Q: A tyrosine near the end of a helix marks this site on the POLO box domain of mouse PLK5, an inactive kinase.

The target is: WAPKWVDYSLKYGFGYQLSDGGSGVLFRDGSHMALRPQGGHVSYQPDQGTLWTFTLRDVPSPLRAKLAVLRLFACYMQR

The starting three-helix minibinder is: SKAALVRRAVRLVRRYANRDHAAEQRSERAARRAERRYVREILPILREYERLGGSAVILFRLIADEIA

Here is the predicted structure of the unmutated complex.
Amino acid sequence: WAPKWVDYSLKYGFGYQLSDGGSGVLFRDGSHMALRPQGGHVSYQPDQGTLWTFTLRDVPSPLRAKLAVLRLFACYMQR
Amino acid sequence: SKAALVRRAVRLVRRYANRDHAAEQRSERAARRAERRYVREILPILREYERLGGSAVILFRLIADEIA
């Protein structure tokens, strides 16, 4: 169900806490986005597509709204 | 209303996405300031949503659905 690169320790509906302490979100369009625990890298996989990895500076403009949602979820899960 | 709070939250998320992009190009410090402001601004919306009987996870899901 989740992509092979998602190794989660806890699932909250559409969001995941990853086994390394990072956070991930499954969006309704089938895409996945994950943030490393140090917050320096973002992984993104579109539905039926290639896994991409970006630094926070390099996240393309169209993906930054999804990143904003991921940050909310990450903040919520760390409390 | 809860629907109005969702629409406010979506607008805030989109605004932050634009500010974050610009801030990351300037510096990590600027990006962290933008993120802290974003969290501070979303918090009242979350609190009011919960006061009206909603949950944080449902609010985040509804926001995610609008931006996907």

How are its mutants judged?

A: Each is compared with the template, the best design so far. All structures and binding effects are computed, with nothing measured. Changes are always in the binder, and the residues they contact are the target's.

Q: What does D20E/H21E do? In helix 1, D20 forms salt bridges with target R64 and R71, and H21 touches S61 and R64.

A: Predicted binding is about the same, so the template stays. E20 keeps the charge and both bridges, while E21 adds a hydrogen bond to S61.

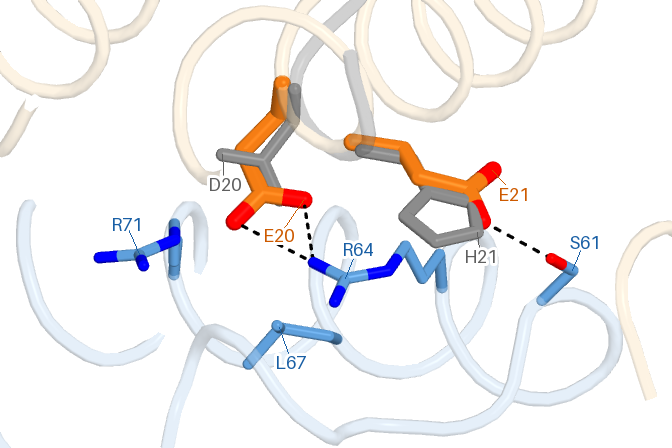
D20E/H21E by target S61, R64 and R71, with old side chains gray, new ones orange and target residues blue. The close-ups each come from a single predicted structure, whose polar contacts are dashed; the description keeps to bonds found in a majority of the models.

Q: And H21N/Y38M? Y38, in helix 2, rests on target A68 and hydrogen-bonds to its backbone.

A: The modelled interaction gets weaker, and both are dropped. N21 bonds to the R64 backbone and M38 meets L72. Losing the A68 bond and binder D20's bridge to R64 may contribute.

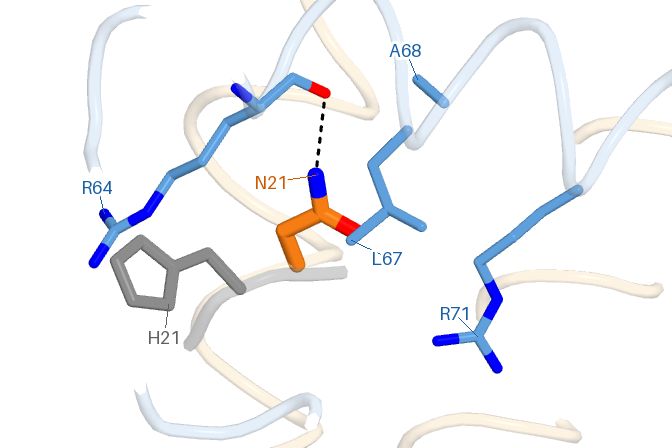
H21N near target R64, with the old binder overlaid on the new pose.

Q: What about V39L/V57M? V39 in helix 2 has no lasting contact, and V57 in helix 3 grazes target F14 and Y76.

A: Predicted binding is stronger, making this the template. L39 reaches L72 and C75, and M57 reaches Y12, F73 and Y76. Longer side chains probably cover this hydrophobic patch better.

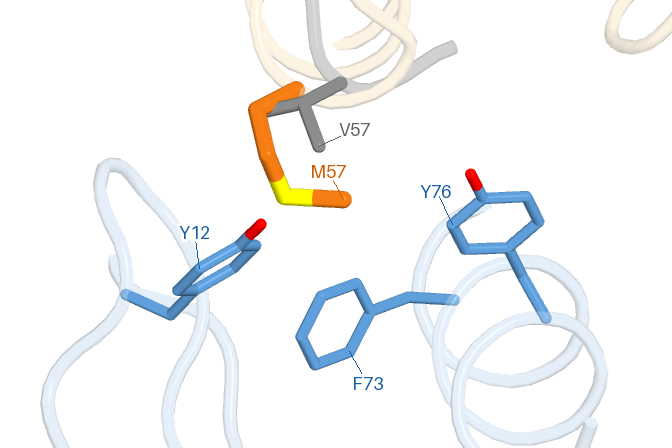
V57M with target Y12, F73 and Y76.

Q: H21Y/E28P? H21 now hydrogen-bonds to target R64, and E28 in helix 2 brushes R57.

A: The modelled interaction hardly moves, so neither is kept. Y21 lies against R64 without the bond, and P28 remains peripheral.

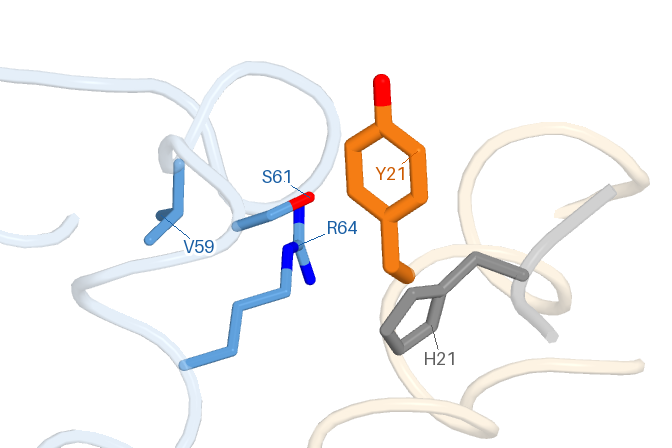
H21Y near target V59, S61 and R64.

Q: How does I58E/A68S fare? I58 in helix 3 lacks a steady partner, and the binder's terminal A68 skims target F27.

A: Predicted binding is slightly stronger, and both join the template. E58 has no partner either, and S68 only grazes F27, R28 and K66, so the contacts don't explain it.

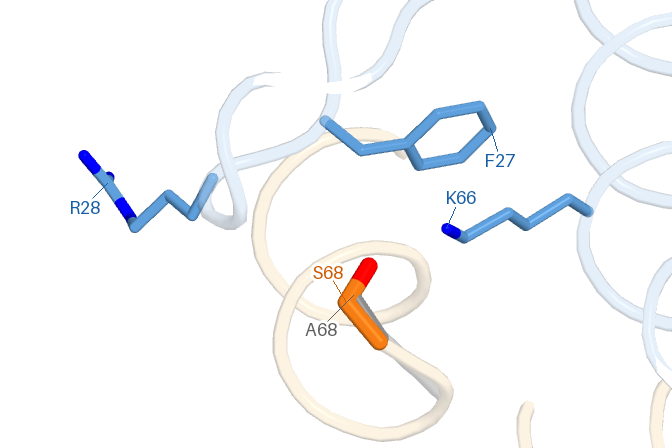
A68S beside target F27, R28 and K66.

Q: And Q25D/A56Y? Q25 in helix 1 brushes target R57 and R64, while A56 in helix 3 sits against Y76.

A: With predicted binding level, the template stands. D25 engages R57, but Y56 only skims Y76 and M77, and binder M57 loses F73 and Y76. Gains and losses may cancel.

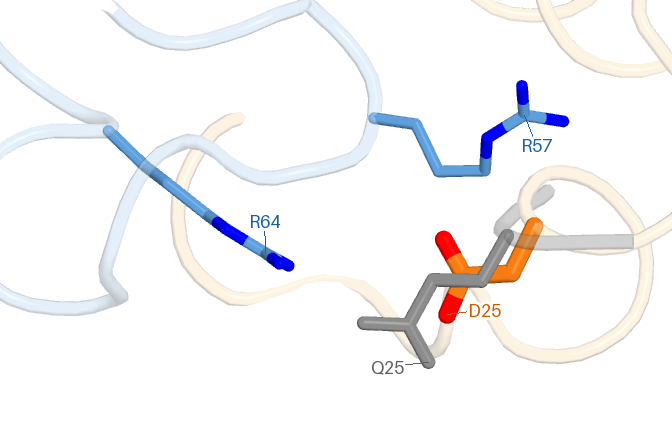
Q25D with target R57 and R64.

Q: What of N18E/Y38M? N18 in helix 1 has no regular contact, and Y38 bonds to target A68.

A: The modelled interaction is much the same, and neither carries forward. E18 scarcely reaches R64, and M38 trades A68 for L72, perhaps an even exchange.

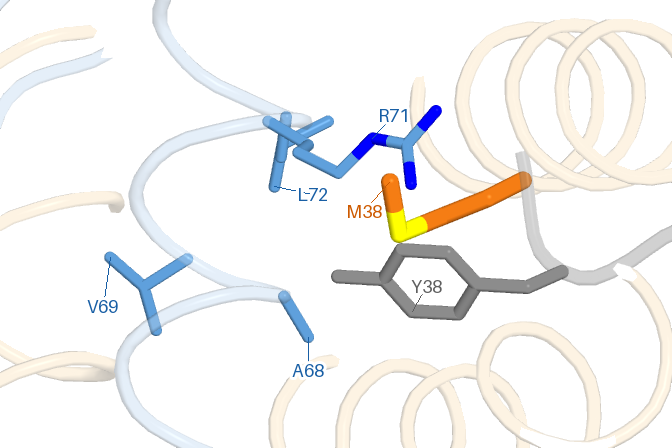
Y38M near target A68 and L72.

Q: H21Y/M57R? H21 bonds to target R64, and M57 lies against F73 and Y76.

A: Predicted binding is weaker, so the template stays. Y21 keeps the bond, while R57 turns toward Y12 and F14. A charged side chain probably suits the aromatic patch less than methionine does.

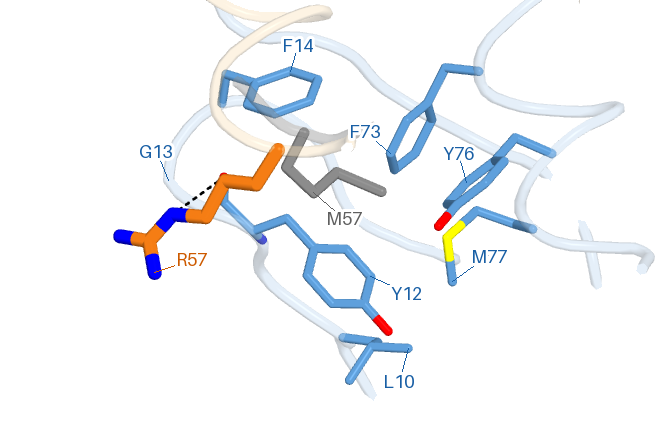
M57R among target Y12, F14, F73 and Y76.

Q: What happens with E24Q/I67F? E24 in helix 1 grazes target R57, and I67 in helix 3 nestles among A65, K66 and V69.

A: The modelled interaction gets weaker, and the mutant is set aside. Q24 gains L56 and R57, but F67 retains only A65, suggesting the ring fits poorly there.

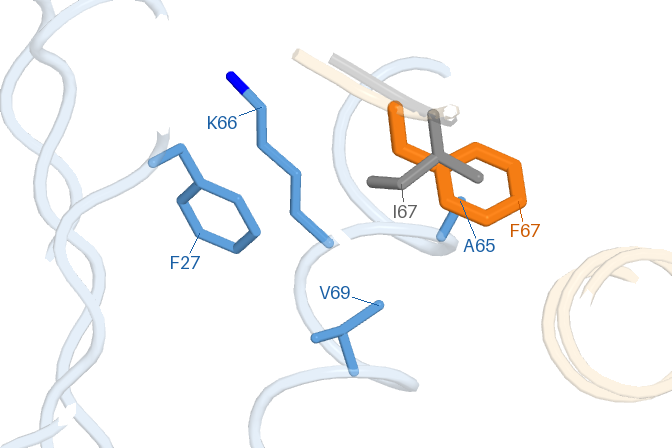
I67F by target A65, K66 and V69.

Q: How does H21N/Y38M behave on this template, where the old residues bond to target R64 and A68?

A: This time predicted binding is essentially unchanged, and the template holds. N21 barely reaches R64, while M38 meets R71 and L72. The pair's effect apparently depends on the surrounding sequence.

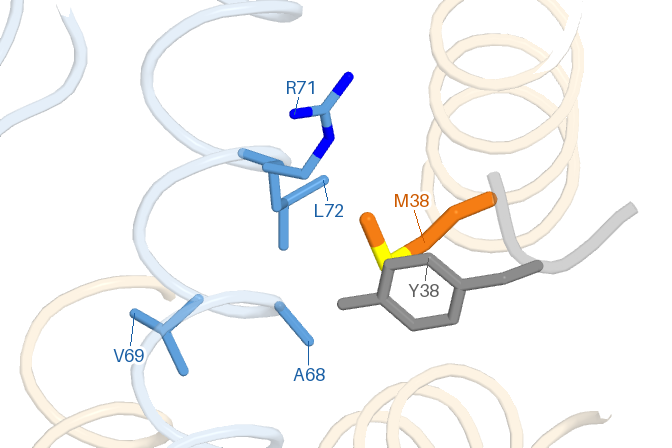
Y38M with target A68, R71 and L72.

Q: And Q25L/D65E? Q25 lightly touches target R57 and R64, and D65 in helix 3 forms a salt bridge with R28.

A: There is little difference in predicted binding, so neither stays. L25 leans on R57, and E65 preserves the bridge, as its matching charge would suggest.

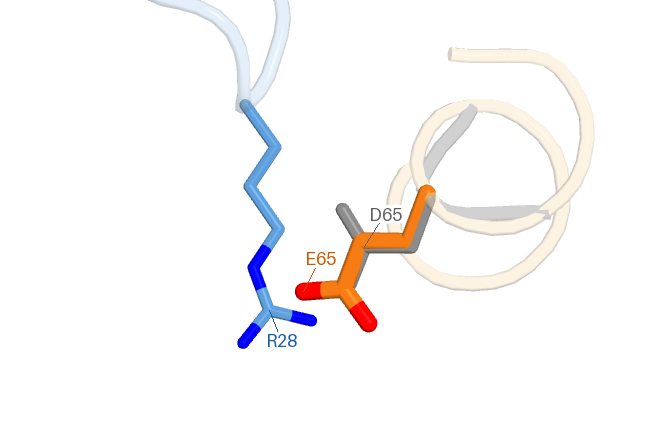
D65E beside target R28.

Q: A17E/D65W? A17 in helix 1 sits against target R64 and A65, and D65 pairs with R28.

A: Predicted binding is far weaker, and both are discarded. Each keeps its neighbors, but W65 cannot form the salt bridge, and binder H21 loses R64. Glutamate may crowd alanine's spot, or tryptophan may be too bulky.

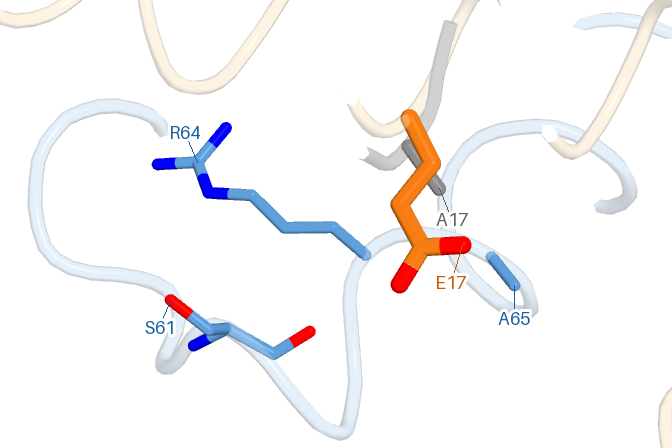
A17E near target S61, R64 and A65.

Q: What about H21F/M57A, where H21 bonds to target R64 and M57 covers F73 and Y76?

A: The modelled interaction gets slightly weaker, leaving the template in place. F21 touches R64 without bonding, and A57 merely grazes M77. Alanine is probably too short to reach the rings.

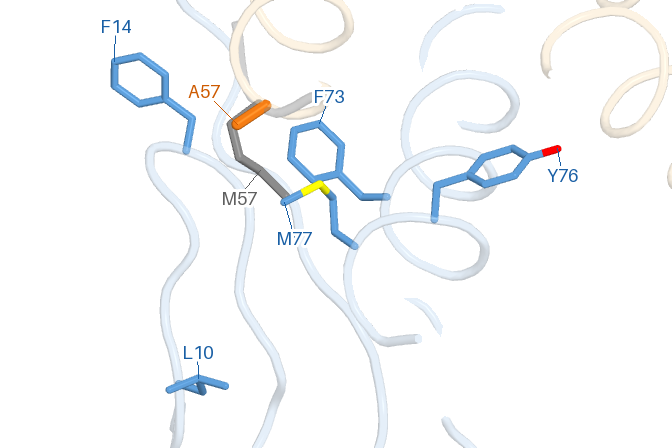
M57A with target F73, Y76 and M77.

Q: And H21Y/R26E? Alongside H21's bond to target R64, R26 in helix 1 skims R57.

A: Predicted binding holds steady, and neither is adopted. Y21 bonds to the L56 backbone and touches R57, V59 and R64, while E26 has no stable contact. Position 21 seems to allow several arrangements.

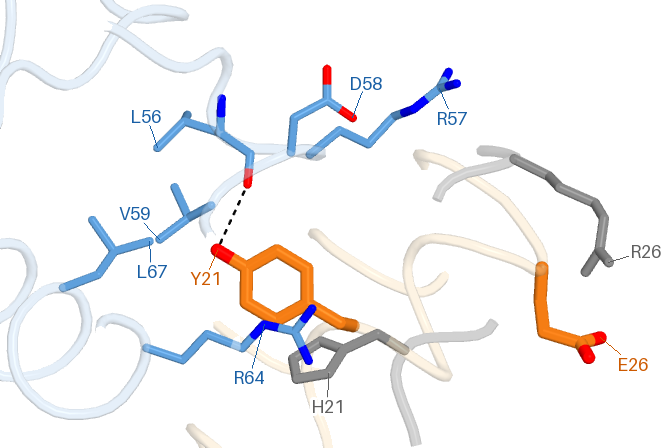
H21Y/R26E near target L56, R57, V59 and R64.

Q: E35W/D65M? E35 in helix 2 forms a salt bridge with target R71, as D65 does with R28.

A: The modelled interaction stays comparable, so the template remains. W35 lies on R71 and C75, and M65 bonds to R28 through its backbone. Binder D20 regains bridges to R64 and R71, possibly compensating.

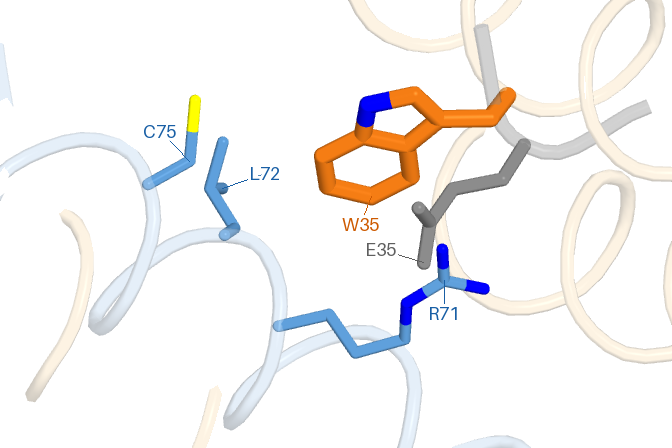
E35W by target R71, L72 and C75.

Q: How about H21P/A31G? H21 bonds to target R64, and A31 in helix 2 brushes R57.

A: Predicted binding barely shifts, and neither is retained. P21 only grazes R64, and G31 has no steady partner. Both residues tend to destabilize helices, but a new bridge from binder E24 to R64 may offset any cost.

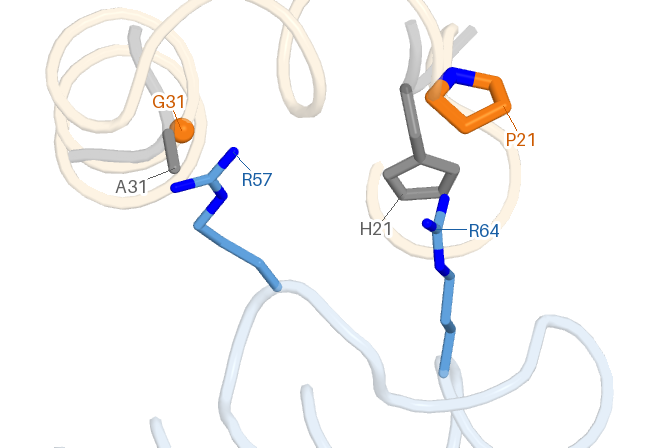
H21P/A31G with target R57 and R64.

Q: And I63L/S68M? I63 in helix 3 skims target V69 and L72, and S68 skims F27, R28 and K66.

A: Predicted binding is slightly weaker, so both are left out. L63 remains marginal, while M68 settles against F27, D29 and K66. Binder I67 loses V69, which may outweigh that gain.

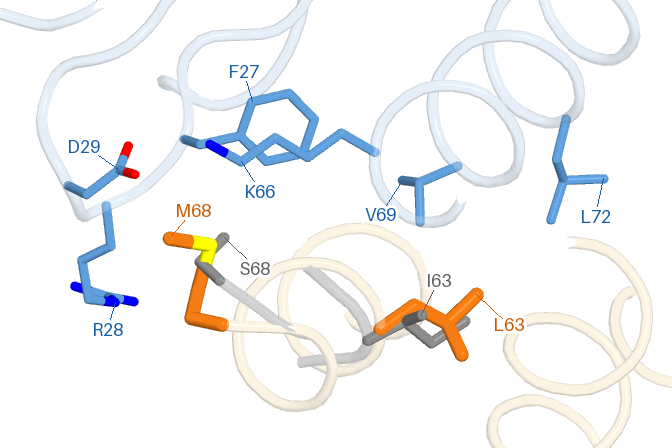
I63L/S68M near target F27, D29, K66, V69 and L72.

Q: What does Y38M/I42F do? Y38 bonds to target A68, and I42, a helical turn away, touches L72.

A: The modelled interaction gets stronger, and this becomes the template. M38 and F42 both press on L72, perhaps enclosing it better, and binder V13 reaches A68 and V69. Other mutants with Y38M showed no gain, hinting at F42 or the combination, though neither change appears alone.

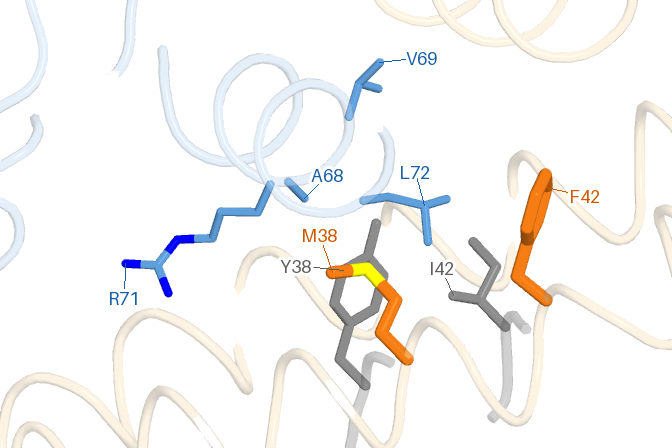
Y38M/I42F around target A68, V69 and L72.

Q: R36W/R61Y? R36 in helix 2 grazes target C75. R61 in helix 3 rests on F14 and bonds to the F14 and L26 backbones.

A: Predicted binding is similar, so the template is unchanged. W36 finds no lasting contact, while Y61 touches Y12 and F14 and bonds to R28, plausibly replacing what arginine supplied.

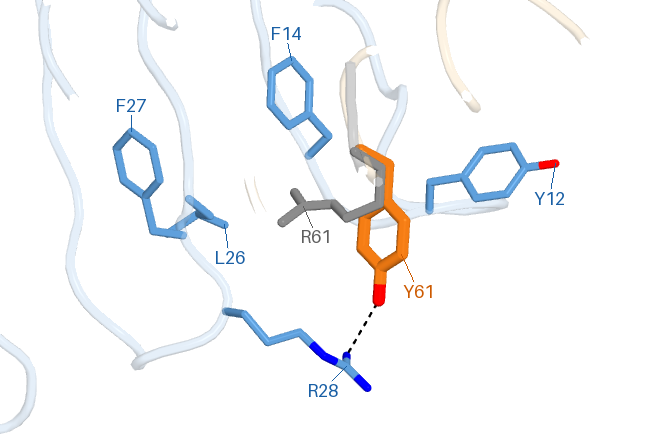
R61Y among target Y12, F14, L26 and R28.

Q: Which design ranks best overall?

A: The one combining V39L/V57M, I58E/A68S and Y38M/I42F. Its predicted binding is far stronger than the starting design's, with a confidently modelled interface.

Its sequence is: SKAALVRRAVRLVRRYANRDHAAEQRSERAARRAERRMLREFLPILREYERLGGSAMELFRLIADEIS

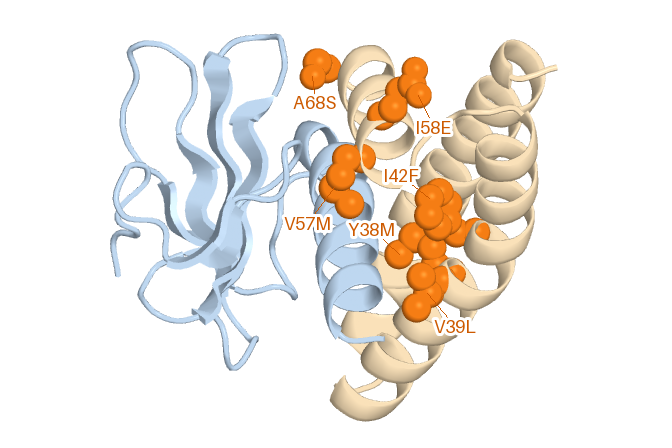
The final complex, with the target pale blue, the binder pale orange and changed side chains as orange spheres.

Q: What does this target want from a binder?

A: The predictions favor hydrophobic coverage of target L72, F73, C75 and Y76. Binder M38, L39, F42 and M57 supply it alongside F60, though those changes came in pairs and share the credit. Nearby, the best design keeps a small A17 against target R64 and A65, and a branched I67 against V69.

The polar rim, where binder H21, E35 and D65 face target arginines, is more forgiving: individual hydrogen bonds and salt bridges can often be traded with little predicted effect. The predictions argue against arginine or alanine at binder position 57, phenylalanine at 67 and especially A17E/D65W, although each of these changes was judged alongside another.